# A nanobody against a CdiI immunity protein, mutant by mutant

How does a nanobody cover a largely helical surface where aromatic rings sit beside exposed carboxylates? Rings generally favor burial, whereas charges need a partner to replace the water they lose. The target posing this problem is a CdiI immunity protein domain-containing protein from Stenotrophomonas.

Target sequence: MIDFDESADVAKTLAWYMSSFFEGCEEGFVADFMVFCWQTLDPGSVAATDLRGDLFDACAGQLRELLQSVEETCGPWSPPAFWKRYIEWADYATLFSIEDQREFAQHDPGYIEPAFSVFAFTGGQEMRAEAMTVLAGCAASSTKRASYVRSVIESRLRVEAFAVRTR

Starting nanobody: EVQLVESGGGLVQPGGSLRLSCAASGFTFSKYGMSWVRQAPGKGLEWIGRILYNGPADYNPSLKSLVTISRDNSKNTLYLQMNSLRAEDTATYYCARNGRKSPFPDYWGQGTTVTVSS

Predicted complex (target, then binder):
């Protein structure tokens, strides 16, 4: 897994992903690549990195291809399939039911990452222990995927602290 | 600084309807997704739904037939229409701004209280 920070050189990072991505499905790598492209396209990130138009277009094109292919190449319950459903839900409001999210979190004991989303979606009522485990794991990585997942969990926790302070 | 001010709460009879408003300031409203969340007395927070910056909305399945979220970007205002209200809809209703590329809140207001009295 490659460690990145938000100010990392986008061109170098994209080149590394593209040069390493041409065989089958290494699920962690593919999920990291999808989220890297997706997060790089965020308008705040584009502005902060002064992103060149060709790099923007490359990330957008690559993300589009991955969104179209990962269910077939990696399987419908794989980490890349989860991120496809999540990204489409986040950016386009495509249906991604709480029931489907729970199933992703429970389908494979070795892949509990989706608990971050179930935890946030249920207002902290479900999968809290799992989300805290996922949060701890994010500290070991600086990928865009780890940073995003951490930010969602931490934001949910801040909302809880805010609600307590204002009651 | 981000400010979200809810209004339109109050007492309503069962079977009634109510429209809540949320006035937003301190950020570029038209670039953010927005959510409605509620908290009934003694209960946890319940997500109602959210609306993307450009209009598509997505809802808690258990509330989908009872609520409609809309926004007016020219007035920096978010709306929640609620219909066929029941005693179980008594709650404090919060307007929230979602994080960038997130369906989940990162700021929220003080709330407005809706009481459905039988």
């Amino acid at each position: 897994m490659i460690d990145f920070d938000e100010s990392a050189d986008v061109a170098k990072t994209l080149a590394w992903y593209m040069s390493s991505f041409f065989e089958g499905c290494e699920e962690g790598f593919v999920a990291d690549f999808m989220v890297f492209c997706w997060q790089t396209l965020d308008p705040g990130s584009v502005a902060a990195t002064d992103l060149r138009g060709d790099l923007f277009d490359a990330c957008a094109g690559q993300l589009r291809e991955l969104l179209q292919s990962v269910e077939e190449t990696c399987g419908p319950w794989s980490p890349p399939a989860f991120w496809k459903r999540y990204i489409e839900w986040a950016d386009y409001a495509t249906l991604f039911s709480i029931e489907d999210q729970r199933e992703f979190a429970q389908h494979d004991p070795g892949y509990i990452e989706p608990a971050f989303s179930v935890f946030a979606f249920t207002g902290g009522q479900e999968m809290r222990a799992e989300a805290m485990t996922v949060l701890a794991g994010c500290a070991a990585s600086s990928t865009k995927r780890a940073s995003y997942v951490r930010s969602v969990i931490e934001s949910r926790l801040r909302v809880e602290a805010f609600a307590v302070r204002t009651r | 600084e981000v400010q979200l001010v809810e209004s339109g709460g109050g007492l309503v009879q069962p079977g009634g309807s109510l429209r809540l408003s949320c006035a937003a300031s301190g950020f570029t409203f038209s670039k953010y997704g927005m959510s409605w969340v509620r908290q009934a007395p003694g209960k946890g927070l319940e997500w109602i739904g959210r609306i993307l910056y450009n209009g598509p909305a997505d809802y808690n399945p258990s509330l989908k037939s009872l609520v409609t979220i809309s926004r007016d970007n020219s007035k920096n205002t978010l709306y929640l229409q609620m219909n066929s209200l029941r005693a179980e809809d008594t709650a404090t209703y919060y307007c929230a701004r979602n994080g960038r590329k997130s369906p989940f809140p990162d700021y929220w207001g003080q709330g407005t209280t809706v009481t459905v009295s039988s």

Every structure and outcome in this ranked series is a prediction model's reading of the interface, with nothing measured at the bench. Numbering is sequential along each chain, not by an antibody scheme.

At the start, binder Pro103 and Phe104 lie against a hydrophobic patch around target Trp89, while binder Arg100 and Lys101 pair with target Asp42 and Asp91. All mutations are in the binder, and each mutant is built on and compared with the incumbent, the best design so far.

## 1. p.Arg100Lys + p.Phe104Asn

Predicted affinity is lower with these CDR3 mutations. Lys100 gives up arginine's salt bridge to target Asp42 and only grazes target Tyr148. Phe104 rested among target Tyr86, Trp89, Ala120, Phe121 and Val152; asparagine keeps some of that contact and hydrogen-bonds to Tyr86 and the Phe121 backbone, but offers less nonpolar surface. The nanobody also shifts, and the cost cannot be assigned to either mutation alone.

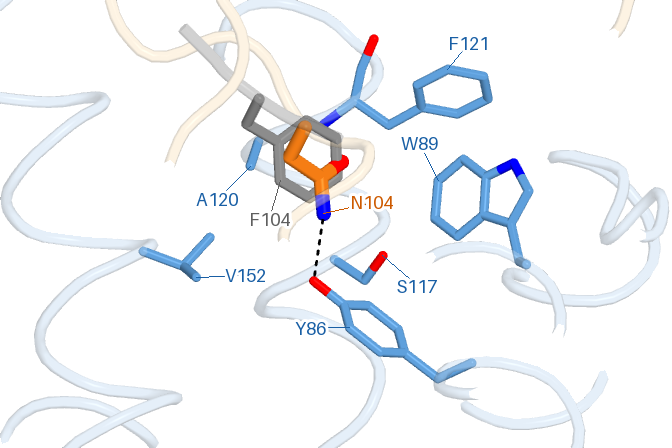
The p.Phe104Asn site, with the old side chain gray, the new one orange, and target residues including Tyr86, Trp89 and Phe121 blue. Only one of the repeated predictions is pictured each time, with dashes for its possible hydrogen bonds; the description keeps to bonds found in a majority of the models.

## 2. p.Leu52Asn + p.Ser102Phe

This pair is predicted to weaken binding greatly. In the incumbent, CDR2 Leu52 leans on target Tyr92, and CDR3 Ser102 brushes target Tyr148 and Val152. The mutant cannot be placed reliably, so its contacts are unknown. Lost hydrophobic contact at 52, crowding at 102, or both could be responsible.

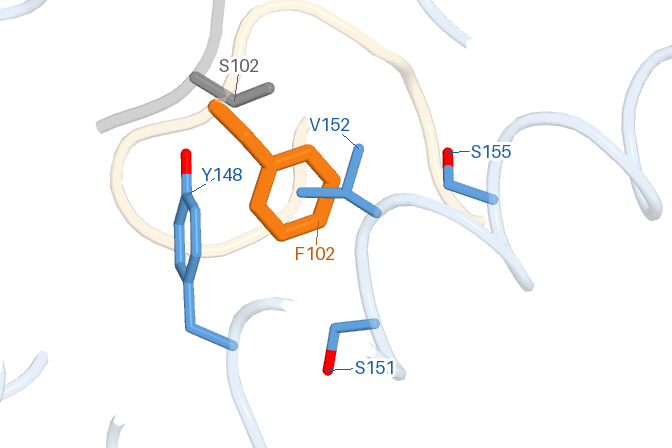
Binder p.Ser102Phe beside target Tyr148, Ser151, Val152 and Ser155.

## 3. p.Phe104Ile

With isoleucine at 104, predicted binding is far weaker, and no dependable arrangement emerges. Hydrophobicity alone seems insufficient: a shorter, branched side chain probably cannot span target Tyr86, Trp89 and Phe121 as the flat ring does.

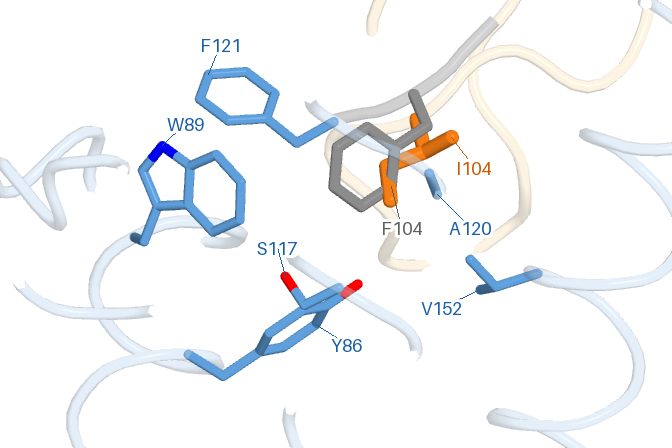
Binder p.Phe104Ile among target Tyr86, Trp89, Ala120, Phe121 and Val152.

## 4. p.Pro103Phe

Predicted affinity is much lower for this CDR3 mutant. Proline fits against target Trp89 and Ala90 while restricting the loop's backbone. Phenylalanine adds bulk and releases that restraint, either of which might explain why the complex becomes uncertain.

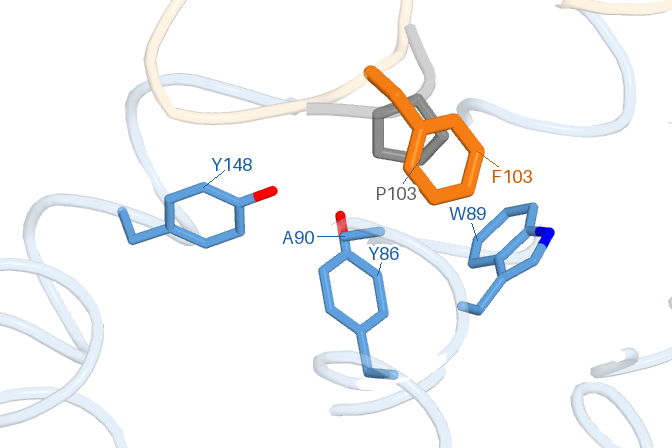
The p.Pro103Phe mutant laid onto the incumbent's pose, with target Tyr86, Trp89, Ala90 and Tyr148.

## 5. p.Pro105His

Histidine at 105 is predicted to weaken binding sharply. This CDR3 proline only skims target Ser155 and Val159, and the mutant has no trustworthy placement. Contacts do not explain so large a loss; the proline may shape the loop beside binder Phe104.

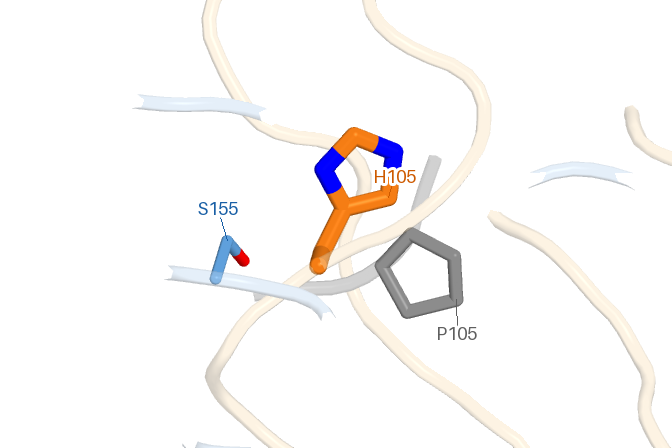
The p.Pro105His mutant overlaid on the incumbent's pose, near target Ser155.

## 6. p.Arg50Ile + p.Pro103Leu

Together these mutations leave predicted binding far weaker. CDR2 Arg50 hydrogen-bonds to the backbone of target Trp89 and Ala90, which an isoleucine side chain cannot do, and leucine replaces the proline lying against those same residues. The binding mode is unresolved, and either change might suffice.

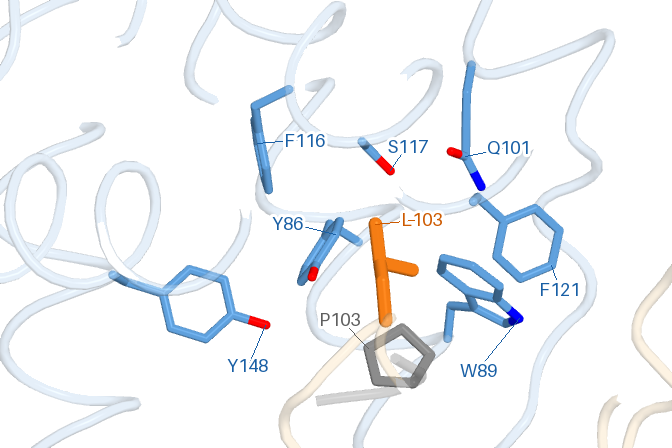
Binder p.Pro103Leu with target residues including Tyr86, Trp89, Phe121 and Tyr148.

## 7. p.Asp106Ala

Predicted affinity is essentially unchanged by alanine at 106. Old and new residues both make only glancing contact with target Ser155, suggesting that this CDR3 carboxylate contributes little. The starting design remains the incumbent.

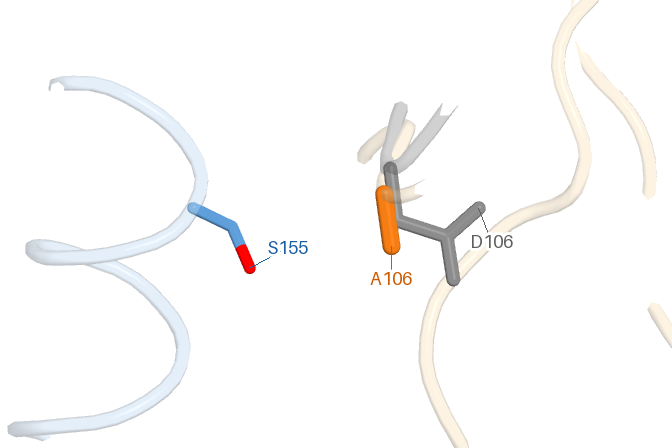
Binder p.Asp106Ala next to target Ser155.

## 8. p.Pro56Ile + p.Asp58Glu

These CDR2 mutations are predicted to strengthen binding, and both carry forward. Glu58 keeps the hydrogen bond that aspartate made to target Trp89. Ile56 lightly meets target Tyr92 and Ala93, where proline grazed only Ala93. Meanwhile, binder framework residues Trp47 and Trp108 lose contact with target Phe121 and Phe162, respectively. Glutamate's extra reach may ease the hydrogen-bond geometry, although the contacts show no obvious source of the gain.

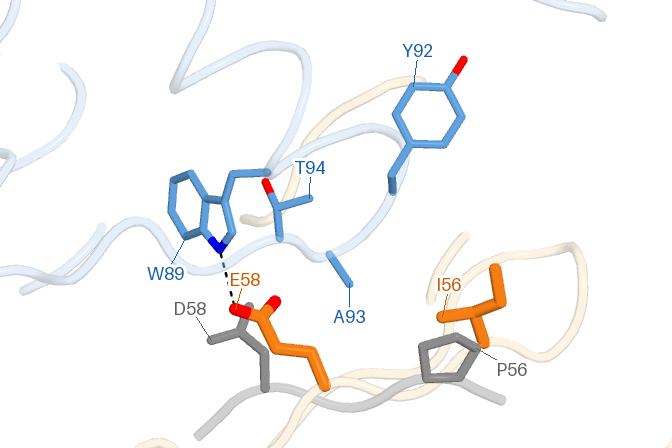
Binder p.Pro56Ile + p.Asp58Glu with target Trp89, Tyr92, Ala93 and Thr94.

## 9. p.Ser102Arg

Against the new incumbent, this mutant's predicted affinity is far lower. Serine sits lightly against target Tyr86, Tyr148 and Val152, whereas arginine yields no credible complex. A long, charged side chain probably lacks room here, consistent with the possible crowding in mutant 2.

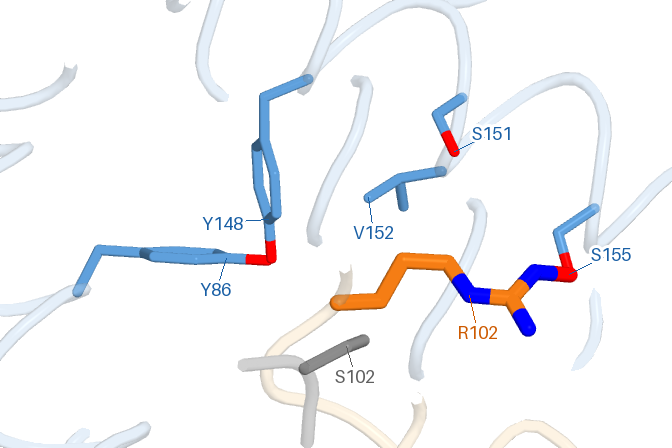
Binder p.Ser102Arg near target Tyr86, Tyr148, Val152 and Ser155.

## 10. p.Arg50Met

Predicted binding is much weaker with methionine at 50. Arginine contacts target Ala90 and donates hydrogen bonds to the backbone there and at Trp89. Methionine is also long and flexible but has no side-chain donor, and the nanobody's position becomes uncertain. This single change suggests that the guanidinium group matters.

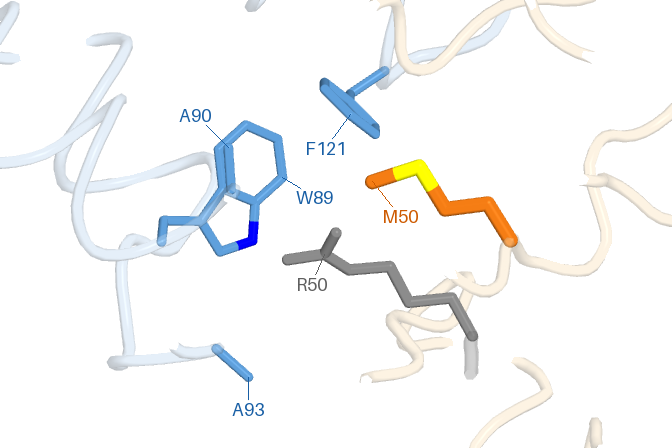
Binder p.Arg50Met with target Trp89, Ala90, Ala93 and Phe121.

## 11. p.Ile56Ala

Trimming residue 56 leaves predicted affinity about the same, so the incumbent keeps isoleucine. The faint contacts with target Tyr92 and Ala93 disappear, while binder Trp108 regains target Phe162. Isoleucine's bulk thus looks dispensable, and the gain in mutant 8 may come from Glu58 or from removing the proline.

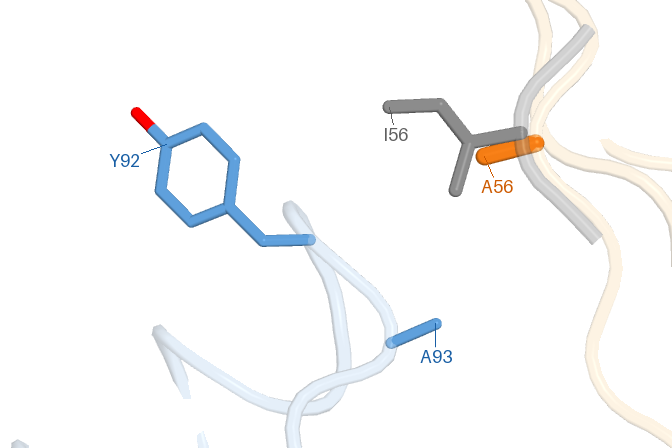
Binder p.Ile56Ala beside target Tyr92 and Ala93.

## 12. p.Asn54Ser + p.Tyr107Trp

Predicted binding is stronger with this pair, and the mutant becomes the incumbent. Neither CDR2 position 54 nor CDR3 position 107 touches the target consistently, before or after. The contacts leave the result unexplained; an indirect effect on loop conformation is possible from either mutation.

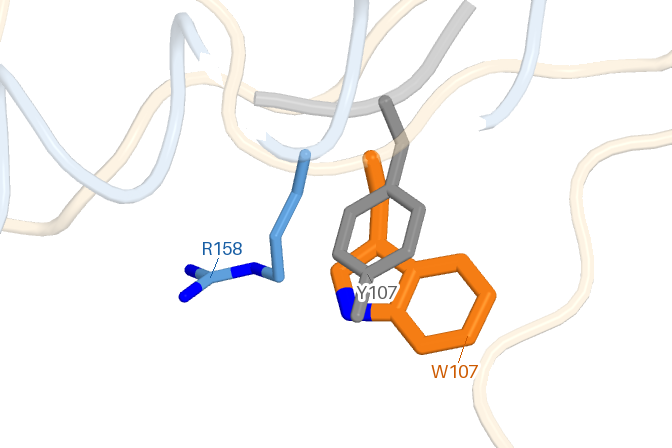
Binder p.Tyr107Trp with target Arg158.

## 13. p.Lys31Ser

Serine at this CDR1 position gives higher predicted affinity and is kept. Lysine brushed target Pro43 and Ala47, while serine just reaches target Gly44. Such faint contacts explain little, though a flexible charge without a partner may be poorly suited to this uncharged spot.

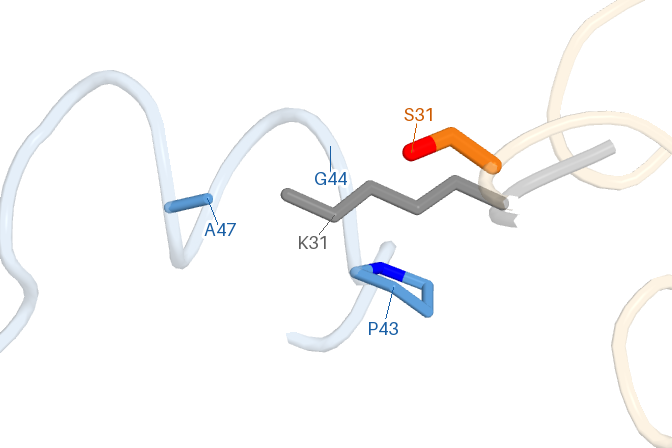
Binder p.Lys31Ser near target Pro43, Gly44 and Ala47.

## 14. p.Ser102Trp

Tryptophan at 102 is predicted to weaken binding severely. Serine's light contact with target Tyr148 and Val152 gives way to a complex that cannot be modelled with confidence. Aromatic and charged replacements have now both fared badly on their own, making size the likeliest shared problem.

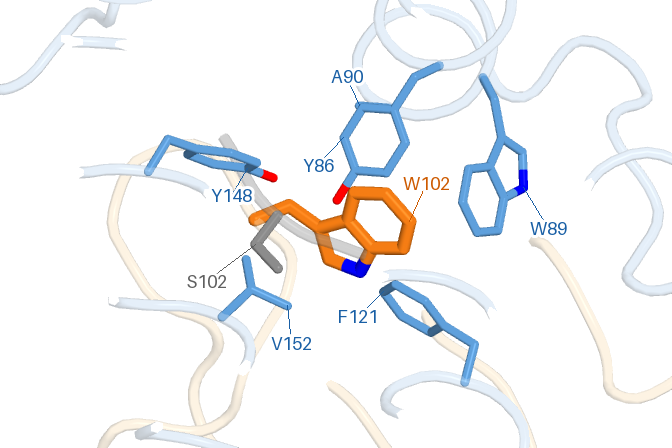
Binder p.Ser102Trp among target residues including Tyr86, Trp89, Tyr148 and Val152.

## 15. p.Ser31Tyr

Predicted affinity is higher with tyrosine at 31, which joins the incumbent. Where serine scarcely reached target Gly44, tyrosine lies against both Pro43 and Gly44, although binder Pro103 loses a contact with target Tyr86. Proline's ring and glycine's exposed backbone plausibly offer a shelf that an aromatic face covers better than serine or lysine can.

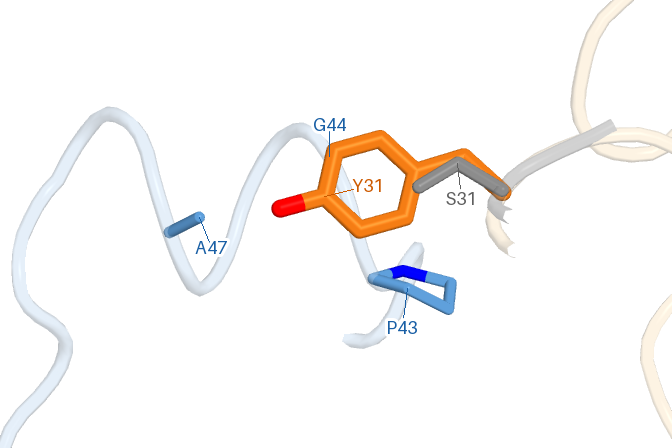
Binder p.Ser31Tyr with target Pro43, Gly44 and Ala47.

## What the target asks of a binder

The best design overall is mutant 15, carrying p.Lys31Tyr + p.Asn54Ser + p.Pro56Ile + p.Asp58Glu + p.Tyr107Trp. Its predicted binding is far stronger than the starting design's, and its interface is modelled with confidence.

Its sequence: EVQLVESGGGLVQPGGSLRLSCAASGFTFSYYGMSWVRQAPGKGLEWIGRILYSGIAEYNPSLKSLVTISRDNSKNTLYLQMNSLRAEDTATYYCARNGRKSPFPDWWGQGTTVTVSS

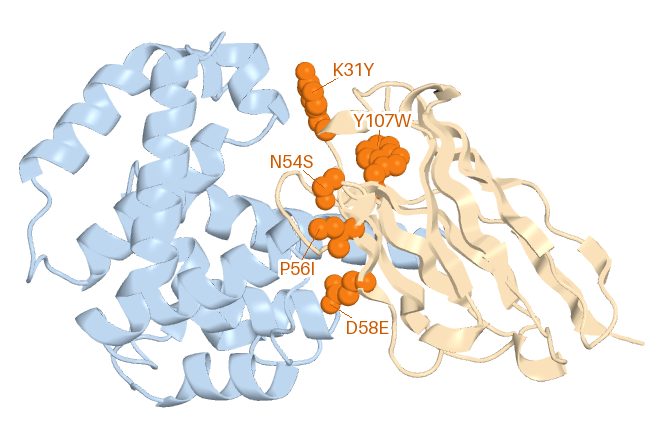
The whole final complex, with the target pale blue, the binder pale orange, and side chains that differ from the start as orange spheres.

The predictions favor an aromatic ring at binder position 104, set among target Trp89, Ala120, Phe121 and Val152. Around it they favor a small residue at 102 and prolines at 103 and 105, with Arg50 donating hydrogen bonds to the target backbone at Trp89 and Ala90.

The preferred design also pairs binder Arg100 with target Asp42, binder Lys101 with target Asp91, binder Glu58 with target Trp89, and binder Leu52 with target Tyr92, though none of these is tested alone. At binder position 31, tyrosine against target Pro43 and Gly44 ranks above both serine and lysine. Positions 56 and 106 each tolerate alanine.

The changes to avoid, according to the predictions, are adding bulk at binder position 102, exchanging either CDR3 proline for a larger residue, removing the ring at 104, and putting a nonpolar side chain in place of Arg50.